Substitutions in a nanobody against a phage ssDNA binding protein

The target is an ssDNA binding protein from an unclassified Caudoviricetes phage, or possibly one domain of it.

Target sequence: MAIVILKDVKVGRVFFGGKGAEFVESFTKQDGTTGTKKYSAFFDAPHGLNEGDTGNVSGLLSVKARLWEREGEPAVPMADIVLNSPRFEATGGSDDSDTPF

Starting nanobody, numbered sequentially like the target: QVQLQESGGGLVQAGDSLRLSCTTSGSTSSIRVMGWFRQAPGEEREFGASIIWLGNTYYADSVKGRFTISRDNAKNTVYLQMNSLKAEDTAVYYCAASNSYPDYSAEDYDYWGQGTQVTVSS

Predicted starting complex, target first:
Amino acid sequence: MAIVILKDVKVGRVFFGGKGAEFVESFTKQDGTTGTKKYSAFFDAPHGLNEGDTGNVSGLLSVKARLWEREGEPAVPMADIVLNSPRFEATGGSDDSDTPF
Amino acid sequence: QVQLQESGGGLVQAGDSLRLSCTTSGSTSSIRVMGWFRQAPGEEREFGASIIWLGNTYYADSVKGRFTISRDNAKNTVYLQMNSLKAEDTAVYYCAASNSYPDYSAEDYDYWGQGTQVTVSS
Repeated sequence: MAIVILKDVKVGRVFFGGKGAEFVESFTKQDGTTGTKKYSAFFDAPHGLNEGDTGNVSGLLSVKARLWEREGEPAVPMADIVLNSPRFEATGGSDDSDTPF
Repeated sequence: QVQLQESGGGLVQAGDSLRLSCTTSGSTSSIRVMGWFRQAPGEEREFGASIIWLGNTYYADSVKGRFTISRDNAKNTVYLQMNSLKAEDTAVYYCAASNSYPDYSAEDYDYWGQGTQVTVSS
């Protein structure tokens, strides 16, 4: 199981009574527009995060393929991207440094 | 479209155990969460338990330690094992499913079964 570290993510939707969170990674596409990637994370205890918080997150990557289906159209392959055992380090605000290096 | 069918309800005595089953069919590959809610007469549907595709489980405080949710993927079936039943557990029990990761509210679930009655005599 791969360990990943995502820098400069934003907390999206919170779920499961504060034990779940969406993390949104933003990037600039070649045409200058903003793209995003979304990760779902499952914490062992309530995380205390709020939508809009920013920081870095690490965790164990799991990916599951699924099909998005609607009547009368071909199924569309999609992926659920999940972080297990997440650790979130807030970087919002002006004075919050991650490491001395 | 997803269809959910509950079974296993009935009349039991306080202290007894009962196992409910919920079988899914249709476009089940998009389901992220299966859960159980219950509704006593004159009350709103109350969250009981849920299980996600990864196997993580979540329980309401009122049923923790007495109820266990589990899943058999080969049978497309989710179970609710209810132990040490009490009169206050009397309700219609609904199976529910969601294509997203919900909170503990009934409004967050996309698909519902028709319900199965559980009655606990004292």

All the structures and outcomes here are computed predictions, and none has been measured.

Trial 1 combines S29A, Y58N and D103F, and the change seems to hurt predicted binding badly. In the starting baseline, binder Ser29 hydrogen-bonds to the backbone of target Leu67, and binder Tyr58 rests against target Phe16 and Lys19. Binder Asp103 touches target Phe15 and bonds to the backbone of target Gly17. The variant has no reliable pose, so blame cannot be divided.

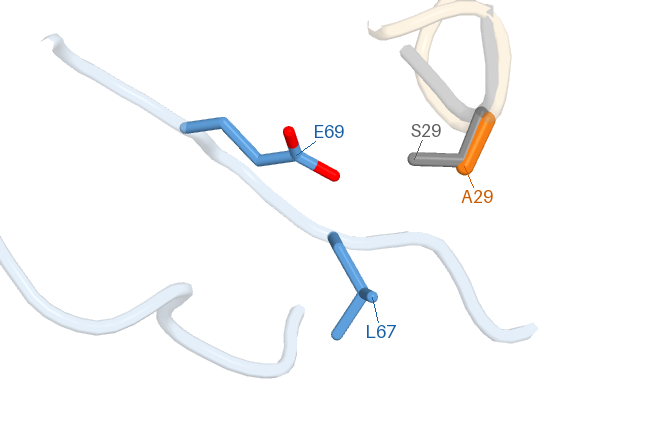
S29A overlaid on the earlier pose near target Leu67 and Glu69, with the old side chain gray, the new one orange and target residues blue. Throughout, dashed lines are the polar contacts of just the one model drawn; the text goes by what most predictions agree on, which may be fewer bonds.

Trial 2 makes R32Y, and predicted affinity slips. Binder Arg32 forms a salt bridge with target Asp80, despite lying near the positive charge of target Arg66. The tyrosine variant cannot be placed confidently, but its rigid ring may give up that bridge without fitting well enough to compensate.

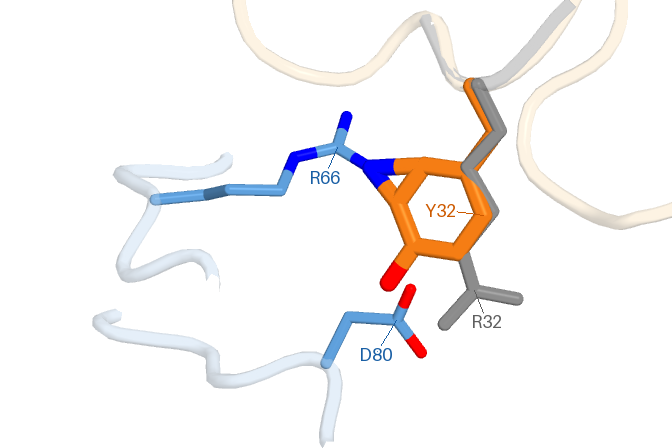
R32Y with target Arg66 and Asp80.

Trial 3, with S29L, Y58R and Y101E, is predicted to bind far less strongly. Binder Tyr101 normally lies against target Phe15, Phe16, Ser40 and Phe42, with a backbone hydrogen bond to target Arg13. Replacing both tyrosines with charged residues plausibly disrupts packing on this aromatic patch, though there is no dependable pose to check.

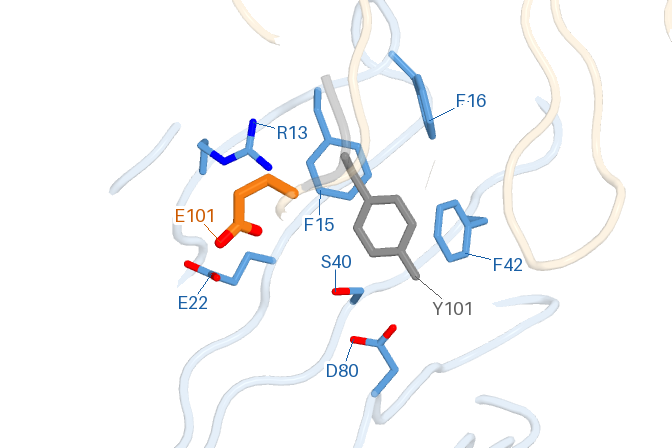
Y101E overlaid on the earlier pose, with target Arg13, Phe15, Phe16, Ser40 and Phe42.

Trial 4 pairs P102N with D103E, and the modelled complex is much less favorable than the baseline. Binder Pro102 sits against target Phe16, their backbones hydrogen-bonded, while binder Asp103 holds the same target loop. Greater flexibility could unsettle this arrangement, but the variant's placement is uncertain.

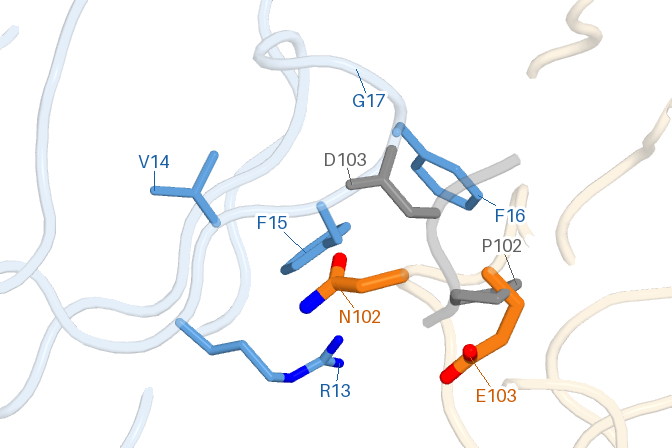
P102N and D103E overlaid on the earlier pose, along target Arg13 to Gly17.

Trial 5 is S100E, and the prediction is a tighter binder. Both serine and glutamate make only glancing contact with target Arg13, while binder Arg32 gains packing against target Arg66. Attraction between the new acid and target Arg13 is a reasonable guess, although no salt bridge appears. S100E joins the baseline.

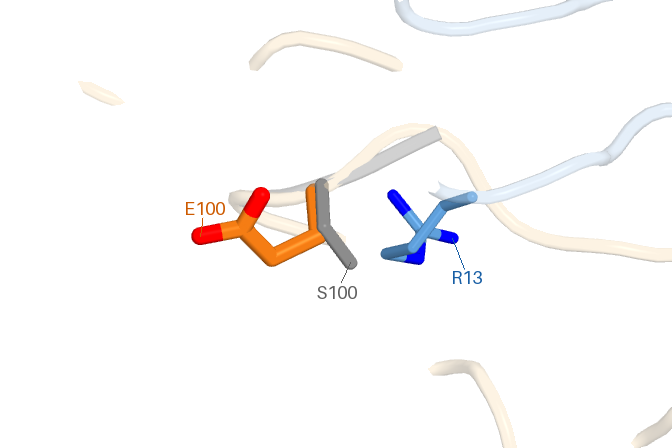
S100E with target Arg13.

Trial 6 introduces Y58K, and recognition of the target is expected to deteriorate sharply. No convincing pose emerges. Lysine removes the ring that lies against target Phe16 and may bring a repelling charge toward target Lys19.

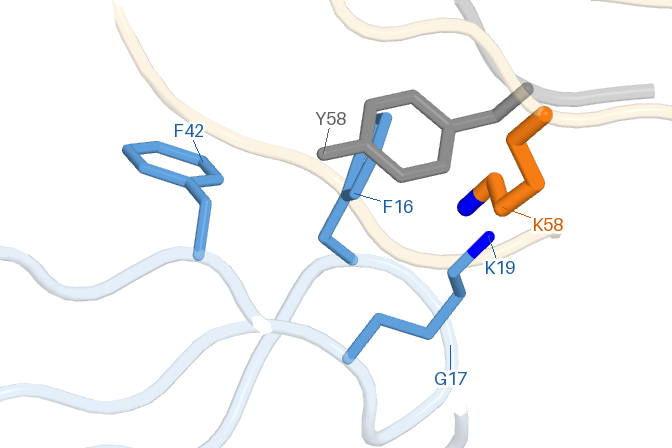
Y58K with target Phe16, Gly17, Lys19 and Phe42.

Trial 7, N56Y, seems to help predicted binding. Binder Asn56 hardly reaches target Phe42, whereas tyrosine packs against it and hydrogen-bonds to target Asn84. A ring with a polar tip seems well suited to this mixed surface. Binder Leu54 loses target Phe42, and binder Asp103 gains a bond to the backbone of target Phe16. N56Y is carried forward.

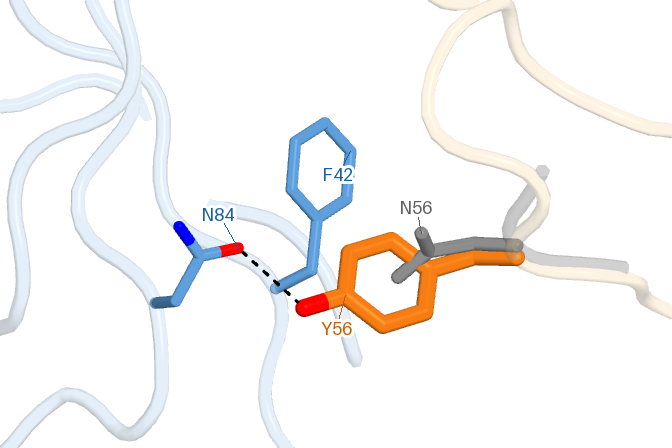
N56Y with target Phe42 and Asn84.

Trial 8 makes Y58M, and computed affinity falls. Methionine keeps contact with target Phe16 but not target Lys19. Binder Tyr101 and Pro102 also stop packing on that phenylalanine, and binder Ser27 loses a hydrogen bond to target Glu69. Being hydrophobic is apparently not enough here, so shape may matter too.

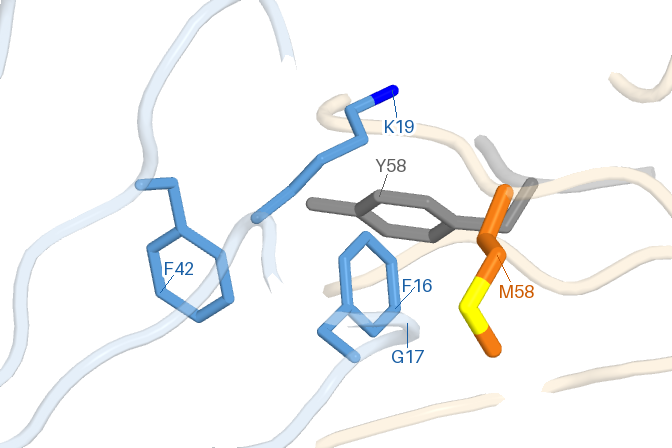
Y58M with target Phe16, Gly17, Lys19 and Phe42.

Trial 9, carrying S27T, R32Y and Y104K, is expected to bind much less strongly. In the baseline, binder Ser27 bonds to target Glu69, binder Arg32 pairs with target Asp80, and binder Tyr104 covers target Phe16 and Gly17. The variant has no trustworthy pose. R32Y is already unfavorable alone, and the other substitutions may add to the damage.

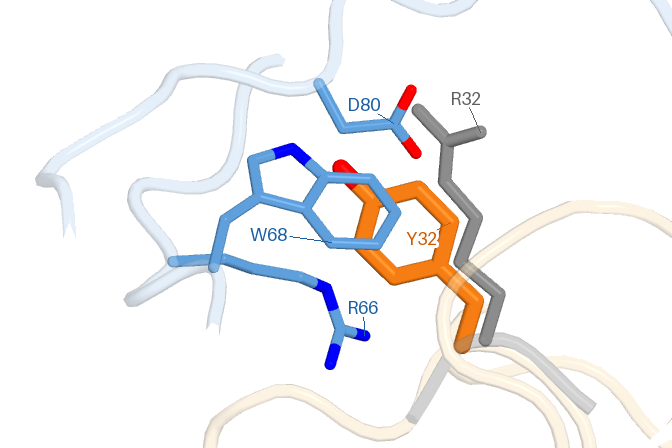
R32Y with target Arg66, Trp68 and Asp80.

Trial 10, P102A, binds far less favorably than the baseline when modelled. Alanine could in principle keep proline's backbone bond to target Phe16, yet the complex is no longer placed with confidence. The proline ring probably helps hold the binder's CDR3 loop in shape.

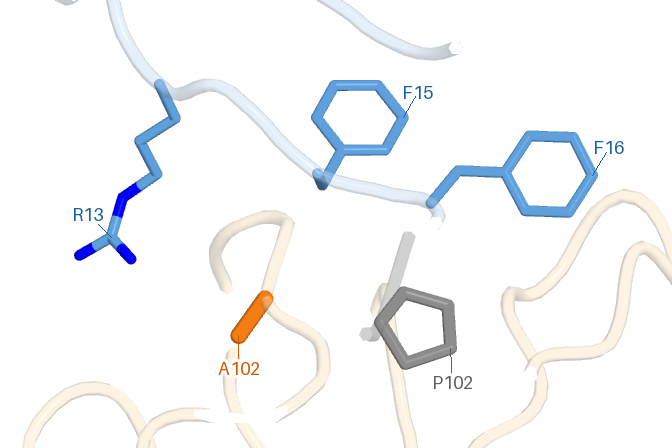
P102A with target Arg13, Phe15 and Phe16.

Trial 11 is S29A alone, predicted to be on par with the baseline. By now binder Ser29 only brushes target Arg66, Leu67 and Glu69. Alanine packs against that leucine, but binder Ser27 loses its bond to target Glu69, and binder Lys64 approaches the like-charged target Lys19. The substitution is not kept, and its neutrality suggests that trial 1 suffers mainly from its other changes.

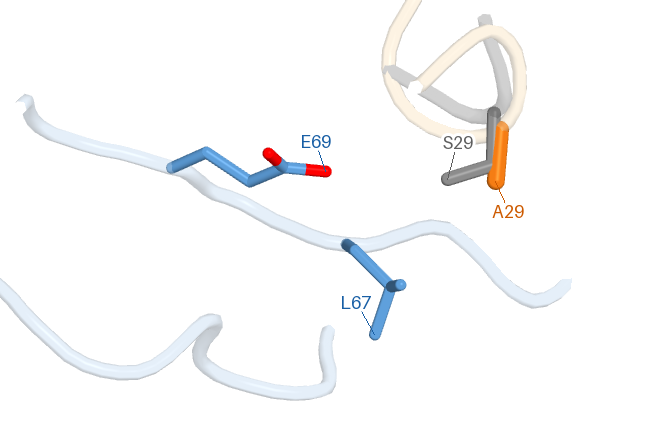
S29A with target Leu67 and Glu69.

Trial 12 makes R32L and Y58L together, and predicted affinity climbs. Binder Leu32 lies against target Lys64, Arg66 and Asp80, giving up the salt bridge but also shedding a repulsion. Binder Leu58 covers target Phe16 and Gly17, and the backbone of binder Thr57 gains a bond to target Lys19. Some packing by binder Trp53 and Tyr101 is lost. Leucine may suit the long aliphatic stems of the target's lysine and arginine, but neither substitution can be credited alone. Both enter the baseline.

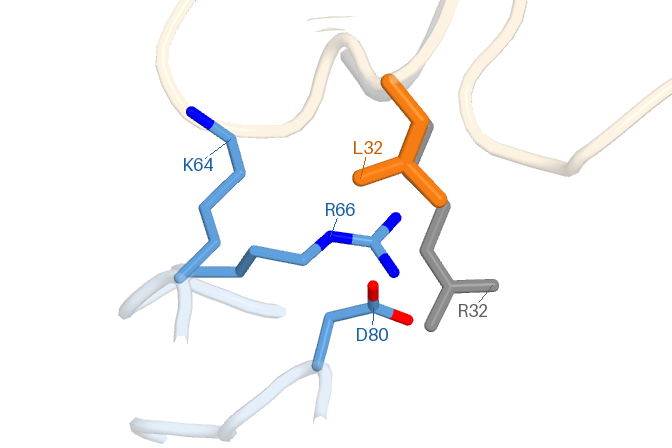
R32L with target Lys64, Arg66 and Asp80.

Trial 13, D103A, appears to hurt modelled binding. Alanine touches target Phe16 but loses aspartate's hydrogen bond to the backbone of target Gly17. Binder Tyr101 also loses its contacts with target Arg13 and Ser40, so the aspartate may help position the whole loop.

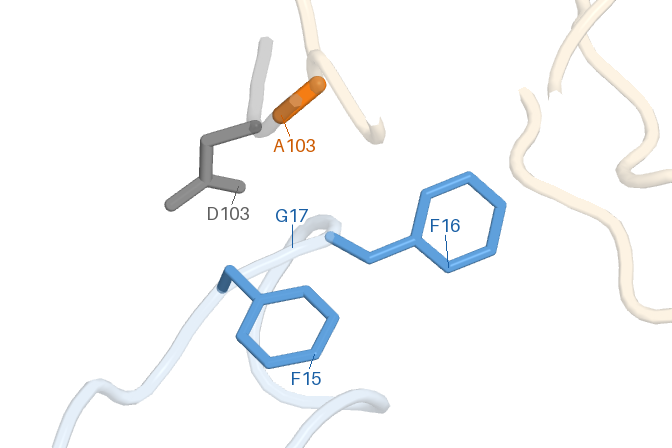
D103A with target Phe15, Phe16 and Gly17.

Trial 14, with I52T, N99L and Y104T, is predicted to bind more strongly. Binder Thr52 keeps isoleucine's contacts with target Phe16 and Phe42. Binder Leu99 retains a backbone bond to target Arg66 and adds packing on target Trp68, while binder Thr104 gives up tyrosine's contact with target Gly17. The backbone of binder Ser29 also gains a bond to target Lys64. Covering the tryptophan is a plausible source of the gain, but it is not tested separately. All three substitutions are kept.

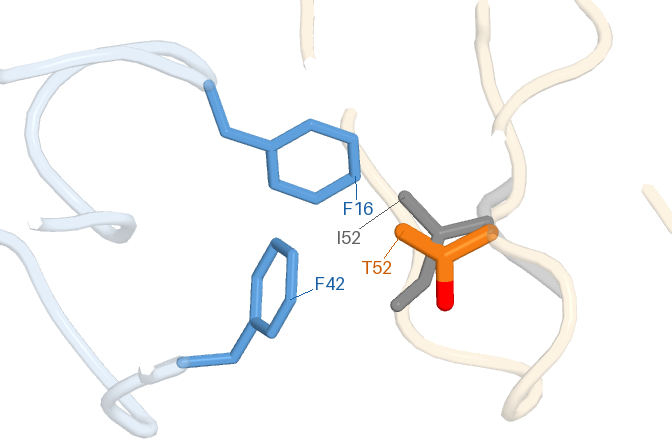
I52T with target Phe16 and Phe42.

Trial 15 combines L54V and Y101D, giving a less favorable modelled complex than the baseline. Binder Val54 keeps target Val82 and trades target Ser62 for Phe42. Binder Asp101 still engages target Arg13, Phe15 and Ser40, but loses tyrosine's contacts with target Phe42 and Asp80. Binder Tyr56 also loses its bond to target Asn84. New polar contacts elsewhere apparently do not make up the difference.

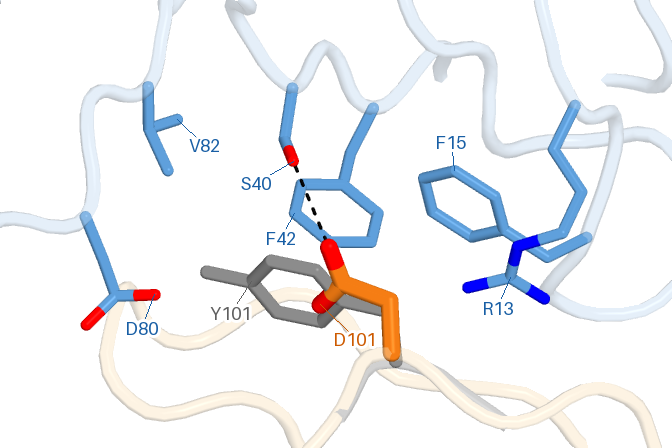
Y101D with target Arg13, Phe15, Ser40, Phe42 and Asp80.

Trial 16 is D103E, and the prediction is a looser binder. Like aspartate, glutamate touches target Phe15 and bonds to the backbone of target Gly17. Only the packing of binder Tyr56 on target Phe16 disappears, so the contacts do not clearly explain the result.

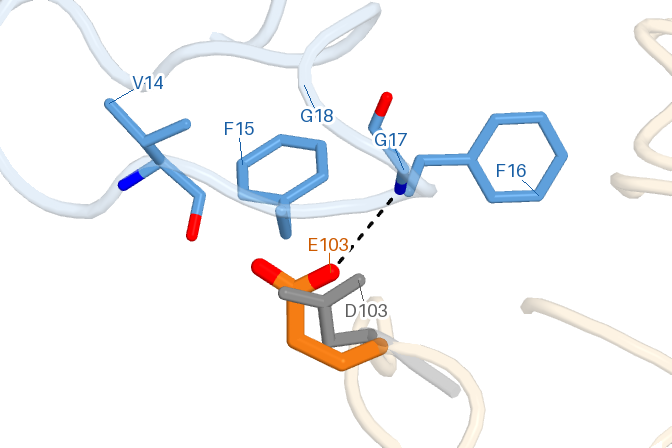
D103E with target Phe15, Phe16 and Gly17.

Trial 17 introduces T57L and L58Y, and recognition is expected to deteriorate greatly. Binder Leu57 loses threonine's backbone bond to target Lys19 and finds no lasting contact. Binder Tyr58 returns to target Phe16 and Lys19, leaving target Gly17. Tyrosine serves in earlier baselines, so either T57L or the changed surroundings could be responsible.

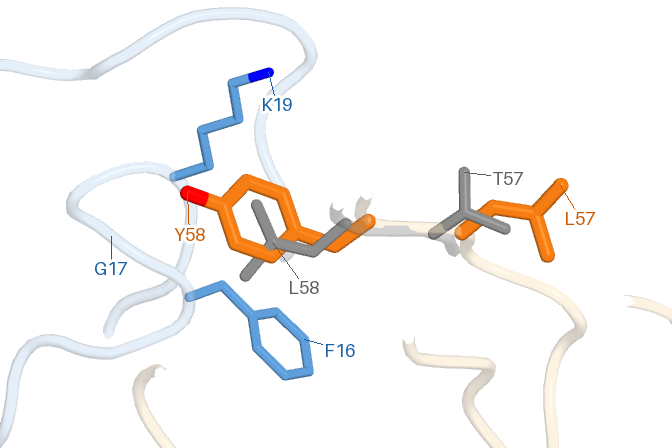
T57L and L58Y with target Phe16, Gly17 and Lys19.

The best design comes from trial 14 and is predicted to bind far better than the start. It carries R32L, I52T, N56Y, Y58L, N99L, S100E and Y104T.

Final sequence: QVQLQESGGGLVQAGDSLRLSCTTSGSTSSILVMGWFRQAPGEEREFGASITWLGYTLYADSVKGRFTISRDNAKNTVYLQMNSLKAEDTAVYYCAASLEYPDTSAEDYDYWGQGTQVTVSS

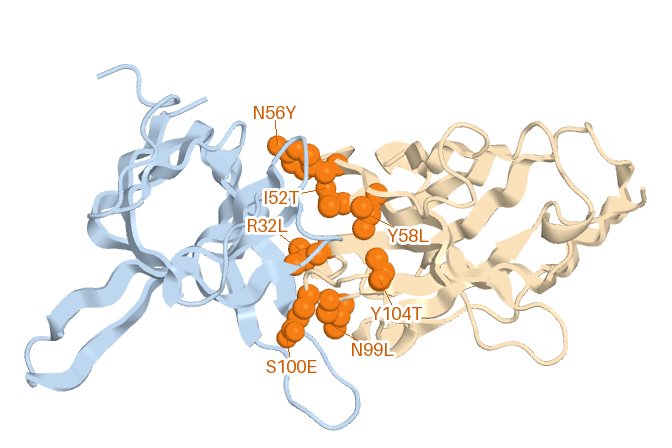
The final complex, with the target pale blue, the binder pale orange and side chains that differ from the start as orange spheres.

Against this target, the predictions favor covering its Phe15, Phe16 and Phe42 while hydrogen-bonding to the nearby backbone. In the binder's CDR3, that means an aromatic Tyr101, a rigid Pro102 and a short, acidic Asp103, with glutamate preferred over serine at 100. In CDR2, they favor Tyr56, whose ring and hydroxyl reach target Phe42 and Asn84, alongside packing from binder Trp53 and Leu54. Leucines at binder positions 32, 58 and 99 and threonines at 52 and 104 are supported only in combination.

The predictions argue against lysine or methionine at binder position 58, tyrosine at 32, alanine at 102, and either trimming or lengthening Asp103. Variants that put an acid at binder position 101 or replace Thr57 also fare worse, although each carries other substitutions.